# Fitting a minibinder to a BLUF domain protein

The target was a protein from Hyphomicrobiales containing a BLUF domain, a fold known for sensing blue light with a flavin. The sequence used may be only one domain of that protein.

Target sequence: MKRIELNRDQQLAPDTCRLIYVSEMTIAGKRPSVARQVSAILEASREFNRRAGITGALLCDLKRFTQVLEGPPHTVKSLYGHIACDSRHKNVTLLEFISVPKREFETWSMAYVVAPPKHVAHYSEQGDGSKSEAELIVDLMRYLLLQRSSN

The starting design was a helical minibinder of 94 residues.

Starting sequence: MSDYEKAVNKITENISEVAYEKLSDEEREKLIEKDKEKLKKLSKEDLKDIYEYLAIQQEIFEKDAEYSNEPDANLEALQEFFEKLKDVIEEILS

Predicted complex (target, then binder):
Amino acid sequence: MKRIELNRDQQLAPDTCRLIYVSEMTIAGKRPSVARQVSAILEASREFNRRAGITGALLCDLKRFTQVLEGPPHTVKSLYGHIACDSRHKNVTLLEFISVPKREFETWSMAYVVAPPKHVAHYSEQGDGSKSEAELIVDLMRYLLLQRSSN
Amino acid sequence: MSDYEKAVNKITENISEVAYEKLSDEEREKLIEKDKEKLKKLSKEDLKDIYEYLAIQQEIFEKDAEYSNEPDANLEALQEFFEKLKDVIEEILS
């Protein structure tokens, strides 16, 4: 009995993947309308992600979404398929979809990060050229979220 | 870029700075004074628009902190920043 239950627990998805995409916002209207749509996206994402075992972060600059999704490969791939068809953005570009040994955003069903283009550009200029765009994005989001936690 | 867009973009940059940097009270007040100068140039309609934008952003950050399992050391300063900017708009509209 307990051996069977241990085998089920050991079947917990050993594969965790990370998916990163960037896209252009198509939300028309004044800034409050855009902000309300972002709020709605975050609310829906947090509810779904908690149930599906997905964690991540949504970075908003003035014109683009950048999102990191972490979780079981099939669930993340399925979710990305729905996201890519969402009319609130266009030119959805997949930057990364790989297996990872650990999650970078495990404590967030969907963290919210606001980083206007100057912060993104400045951070990229500090790189030594050895990191991919996807790695730089993860590093930036983690850096900003850690600043919130520090004394 | 319109005066409205310049103001909203700068305010959004300042929100990010308050949210993620260790700023003194003096540095935050300097940001508020710069935003105030941009807000004074705007129409009543644009000011009401930015007020609503600030209220929505404030709520987004409050919920983000509520749903996080991590402490947010800058949350009080950020909430105060939102409240002060809303007060500035109310003063201009009064």

The site on the target ran from an arginine-rich helical stretch (R31 to R50), across a strand (A111 to A115) and its flanking loops, to the C-terminal helix and tail (Y143 to N151). The binder met it with helix 1, helix 3 and the loop after each.

Every structure and binding outcome here was computed, with nothing measured in the laboratory. Each design was built on the current lead, meaning the best design up to that point, and compared with it. Substitutions always refer to the binder.

## The target's C-terminal end and the binder's loops

The first design combined E21F and A73N, and predicted binding was improved. In the loop after helix 1, E21 had made no lasting contact, whereas F21 lay against the target's Y143 and L144, a natural setting for an aromatic ring. N73 kept the alanine's backbone hydrogen bond to target R148. It also touched target S150 and added hydrogen bonds to N151 and the backbone of S149 and S150. Either substitution could have supplied the gain, and both were carried forward.

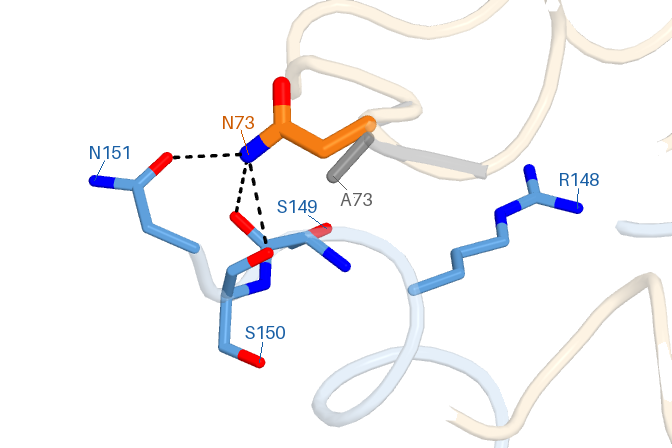
A73N beside target R148, S149, S150 and N151, with the old side chain in gray, the new one in orange and target residues in blue. The close-ups each come from a single predicted structure, whose polar contacts are dashed; the discussion ignores those that don't recur across predictions.

Y20H, near the end of helix 1, was predicted to be harmful. The tyrosine had hydrogen-bonded to the target's backbone at Y112 and V114 while resting on V113, L144 and R148. Histidine still touched V113 and L144 and found the backbone of L144, but it lost both bonds to the strand and the contact with R148. The shorter side chain probably could not bridge strand and helix as well, and Y20 stayed.

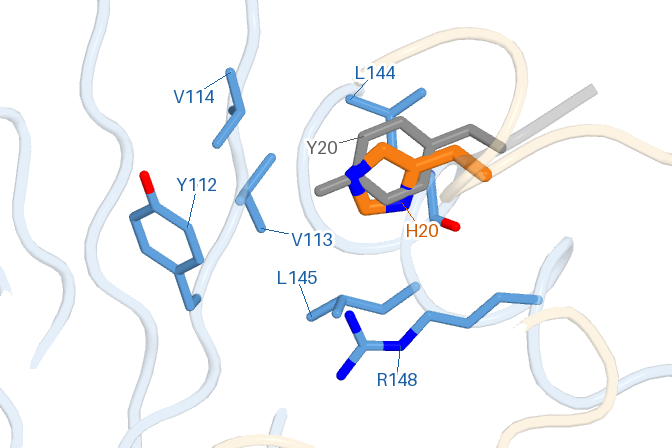
Y20H among target Y112, V113, V114, L144, L145 and R148.

With Y4S and F21Q together, predicted binding was reduced. Y4, early in helix 1, had leaned on the target's R31, and F21 had covered its Y143 and L144. Neither polar replacement held a steady contact. Losing a ring at either place could explain the result, and neither substitution was kept.

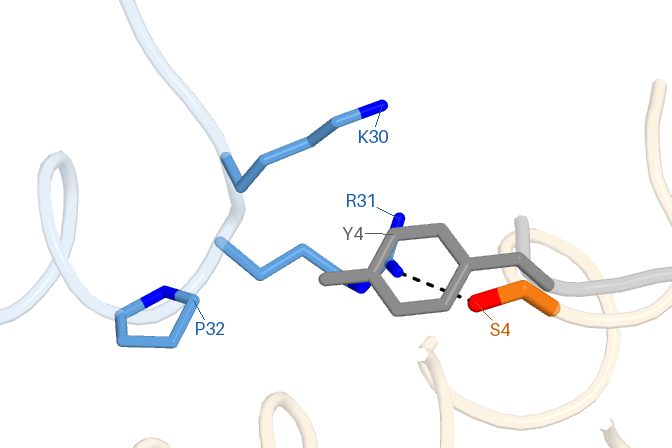
Y4S near target K30, R31 and P32.

N69T, in the loop after helix 3, left predicted binding essentially unchanged. Asparagine and threonine alike only grazed the target's T107, so there was probably little at stake. The current lead was retained.

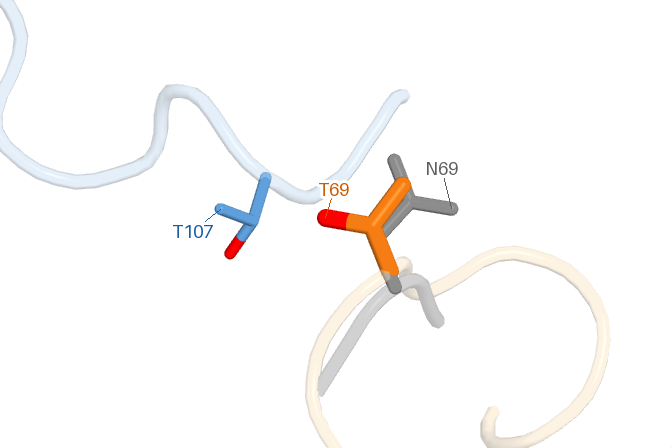
N69T next to target T107.

## The middle of helix 3 and the face of helix 1

Pairing I56V with E70D was predicted to be very harmful. In helix 3, I56 had nestled against the target's P32, A35 and R36, and the smaller valine no longer reached P32. In the following loop, E70 gave up its hydrogen bond and packing with target T107, and D70 touched W108 instead. The binder's N73 also lost backbone bonds to the target's R148 and S149. Each substitution removed just one carbon, but their effects could not be separated, and both were dropped.

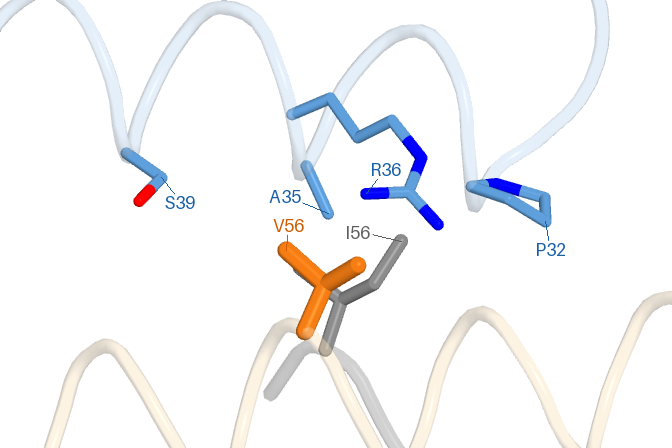
I56V facing target P32, A35, R36 and S39.

For V8A in helix 1, predicted binding was improved. Valine had rested against the target's R31. Alanine kept that contact and added a hydrogen bond from its own backbone to the arginine. A smaller side chain plausibly let R31 approach the main chain, and alanine also suits a helix better than branched valine does. A8 became part of the current lead.

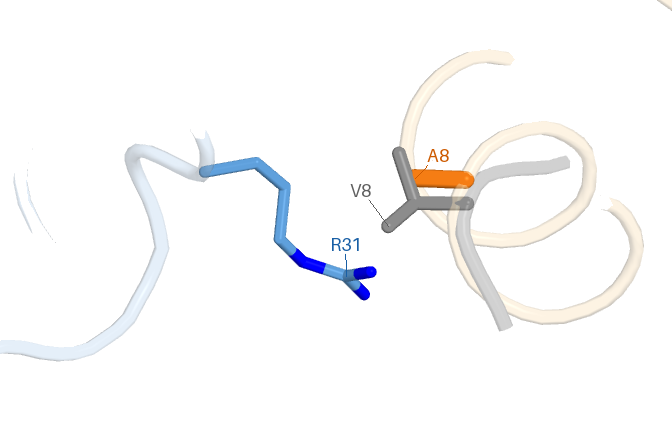
V8A beside target R31.

E13D, further along helix 1, was predicted to be harmless, though no improvement. The glutamate had lain against the target's P116 and K118, while aspartate touched P116 and formed a salt bridge with K118. Either acid seemed to suit this spot beside a lysine, and E13 remained.

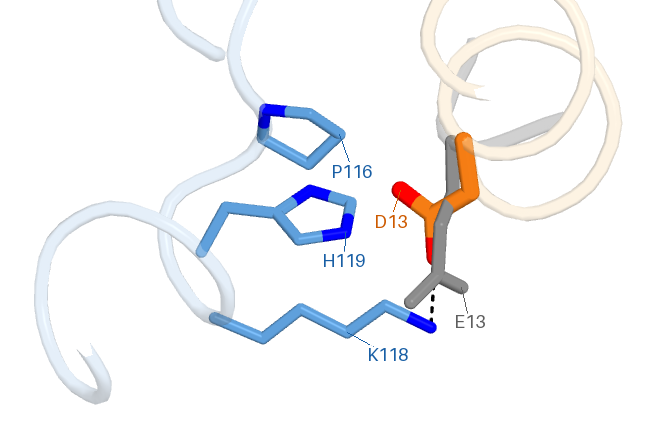
E13D with target P116, K118 and H119.

A8Y sharply reduced predicted binding. In place of alanine's close fit with target R31, the tyrosine touched the target's D61, K63 and P117 and hydrogen-bonded to its R64. These contacts belonged to a different binding pose, so they were not additions to the old interface. The ring was probably too bulky for the original arrangement, and the design was discarded.

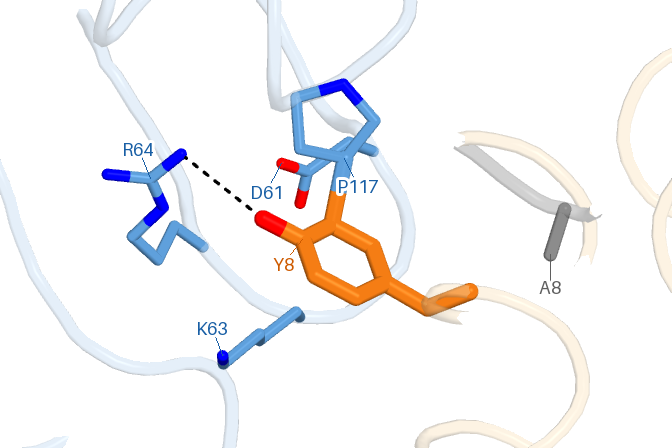
A8Y with target D61, K63, R64 and P117, the old binder laid onto the new pose.

Predicted binding was about the same after S16T in helix 1. Threonine preserved serine's hydrogen bond to the backbone of target V114 and its contact with P116, and also touched H119. The shared hydroxyl apparently did the same job, with room for an extra methyl group. The current lead kept S16.

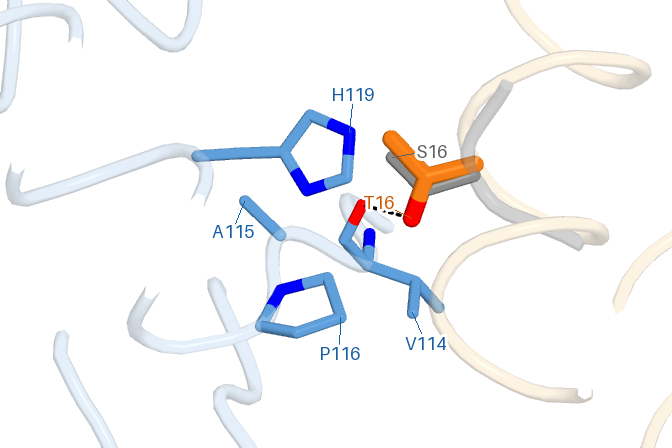
S16T against target V114, A115, P116 and H119.

## Contacts around the target's strand

The design carrying E13Q and I60F was predicted to bind far more weakly. Where E13 had met the target's P116 and K118, neutral glutamine only brushed P116. In helix 3, I60 had sat on target S39 and Y112, and phenylalanine spread further to A35, V38 and L42. Meanwhile, binder D64 stopped packing against target Y112. The ring may have crowded the interface, or the missing charge may have mattered. More contacts did not ensure a better prediction, and neither substitution survived.

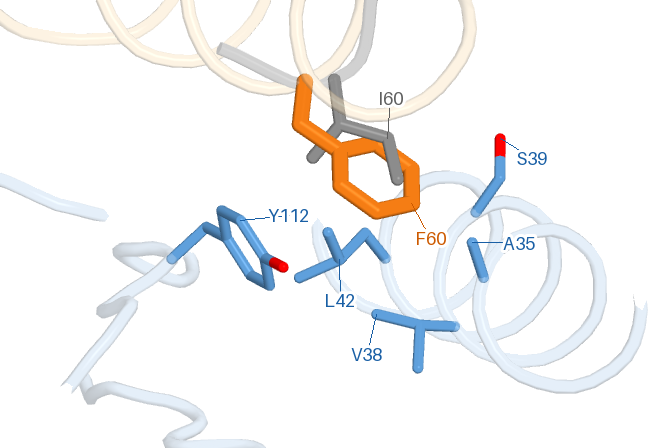
I60F among target A35, V38, S39, L42 and Y112.

D72W, in the loop after helix 3, was predicted to be strongly harmful. The aspartate had lain against the target's R148 and formed a salt bridge with it. Tryptophan touched target Y112 instead, with the binder in another pose. Replacing a small charged partner with a large neutral ring probably removed an anchor, so D72 was retained.

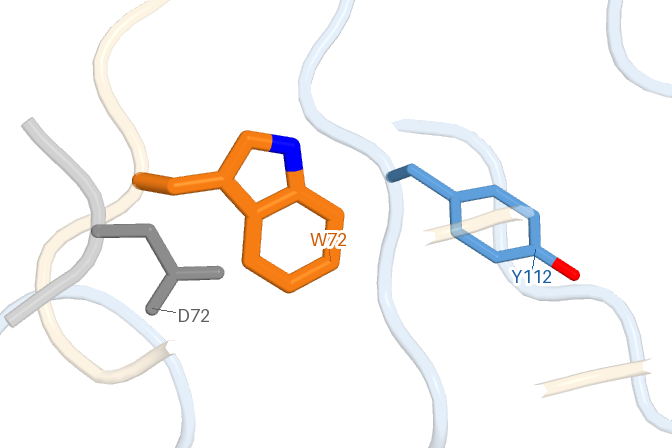
D72W beside target Y112, with the old binder laid onto the new pose.

When S16T was combined with E17T, predicted binding was reduced. T16 still bonded to the backbone of target V114, but packed against V114 and L144 rather than P116. E17 had hydrogen-bonded to target H119, whereas T17 only skimmed H119, L144 and Q147. Binder Y20 also lost its hold on target V114 and L144. Because S16T alone had been harmless, the likely cause was E17T or the pairing of the two threonines. The pair was set aside.

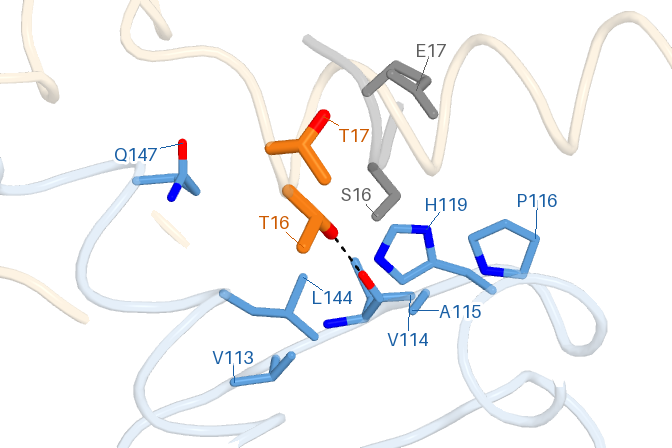
S16T and E17T near target V113, V114, A115, P116, H119, L144 and Q147.

N9Y with F61E was predicted to be severely harmful. N9 in helix 1 had hydrogen-bonded to the target's R31, and F61 in helix 3 had covered its Y112 and V114. The new design could not be placed on the target with confidence, so no new contacts could be read. A charge on that hydrophobic surface or added bulk beside R31 could each have been responsible, and neither went forward.

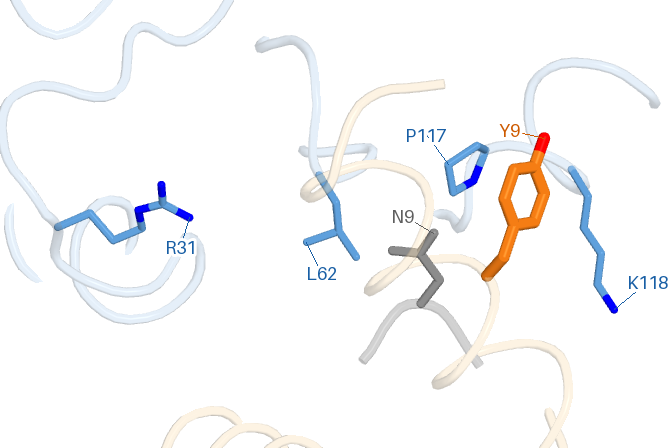
N9Y with target R31, L62, P117 and K118.

## The target's arginines

Y67D, at the end of helix 3, was predicted to be helpful. Tyrosine had simply rested on the target's R46. Aspartate kept that contact, formed salt bridges with R46 and R50, packed against S109, and hydrogen-bonded to S109 and the backbone of S109 and M110. A compact carboxylate apparently suited this positive, polar corner better than a ring, even though binder S68 lost a hydrogen bond to target W108. D67 joined the current lead.

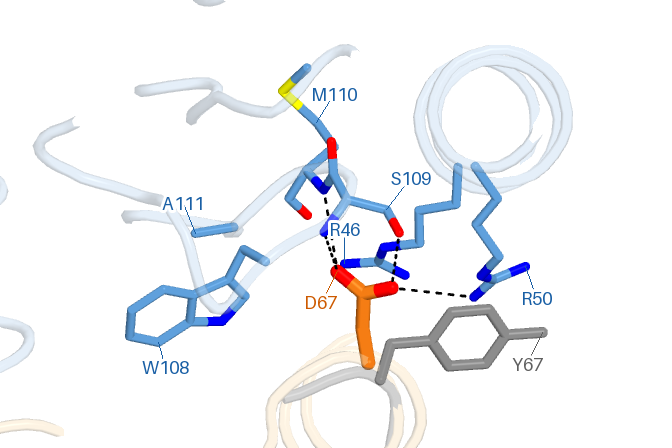
Y67D among target R46, R50, W108, S109, M110 and A111.

With I56F, predicted binding was reduced. Phenylalanine touched the same target residues as isoleucine (P32, A35 and R36), so its own contacts did not explain the loss. Further along helix 3, binder K63 lost its salt bridge with target E43, perhaps because the ring shifted the helix. I56 stayed.

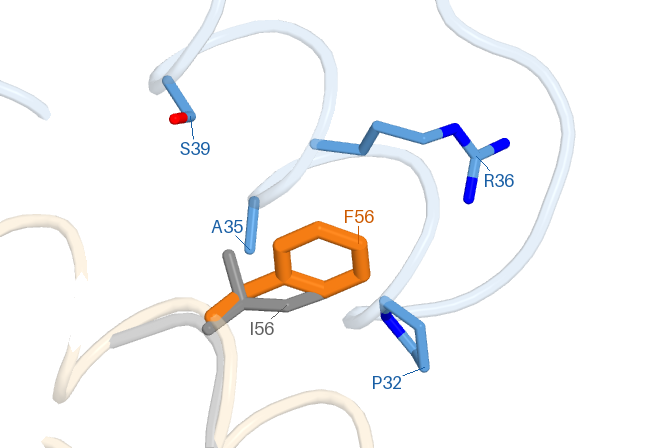
I56F facing target P32, A35, R36 and S39.

The combination of A8L and N74L was predicted to be harmful. L8 made no stable contact with the target's R31, and the binder's Y4, N9 and T12 lost their contacts with that arginine too. At the start of helix 4, L74 lay against target R148 just as asparagine had. The contacts therefore pointed to A8L, in keeping with a need for little bulk there, although it was not tried alone. Neither substitution was adopted.

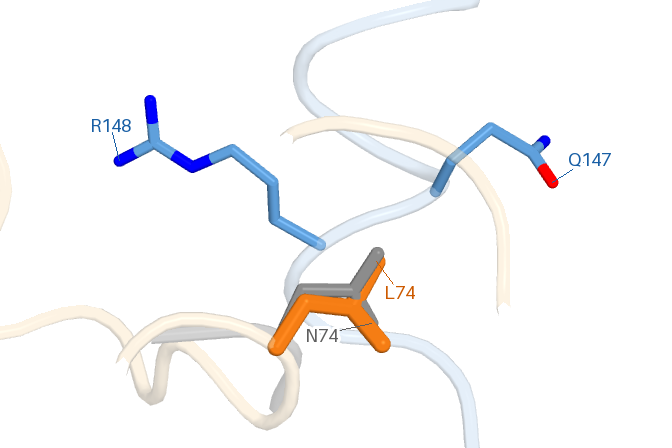
N74L beside target Q147 and R148.

## The whole interface

The best design overall carried V8A, E21F, Y67D and A73N. Its predicted binding was much improved over the start, and its interface was modelled with confidence.

Final sequence: MSDYEKAANKITENISEVAYFKLSDEEREKLIEKDKEKLKKLSKEDLKDIYEYLAIQQEIFEKDAEDSNEPDNNLEALQEFFEKLKDVIEEILS

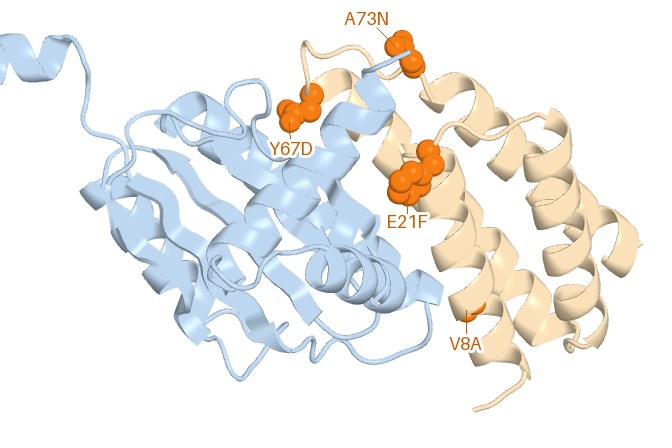
The final complex, with the target in pale blue, the binder in pale orange and the side chains that differ from the start as orange spheres.

The predictions favored short acids facing the target's arginines, with binder D67 against R46 and R50 and binder D72 against R148. They favored alanine at position 8, leaving target R31 room to meet helix 1, and tyrosine at position 20 to link the target's strand and C-terminal helix. Isoleucine fared best of the residues tried at position 56. Position 13 accepted either acid, position 16 either serine or threonine, and position 69 either asparagine or threonine.

Evidence from paired substitutions was less certain. It supported binder F21 on target Y143 and L144, N73 along the target's tail, E17 beside target H119, and hydrophobic I60 and F61 over target Y112. The predictions argued against bulky residues at positions 8, 56 and 72, against shortening Y20, and, more tentatively, against replacing the rings at positions 4, 21 and 61 with polar side chains.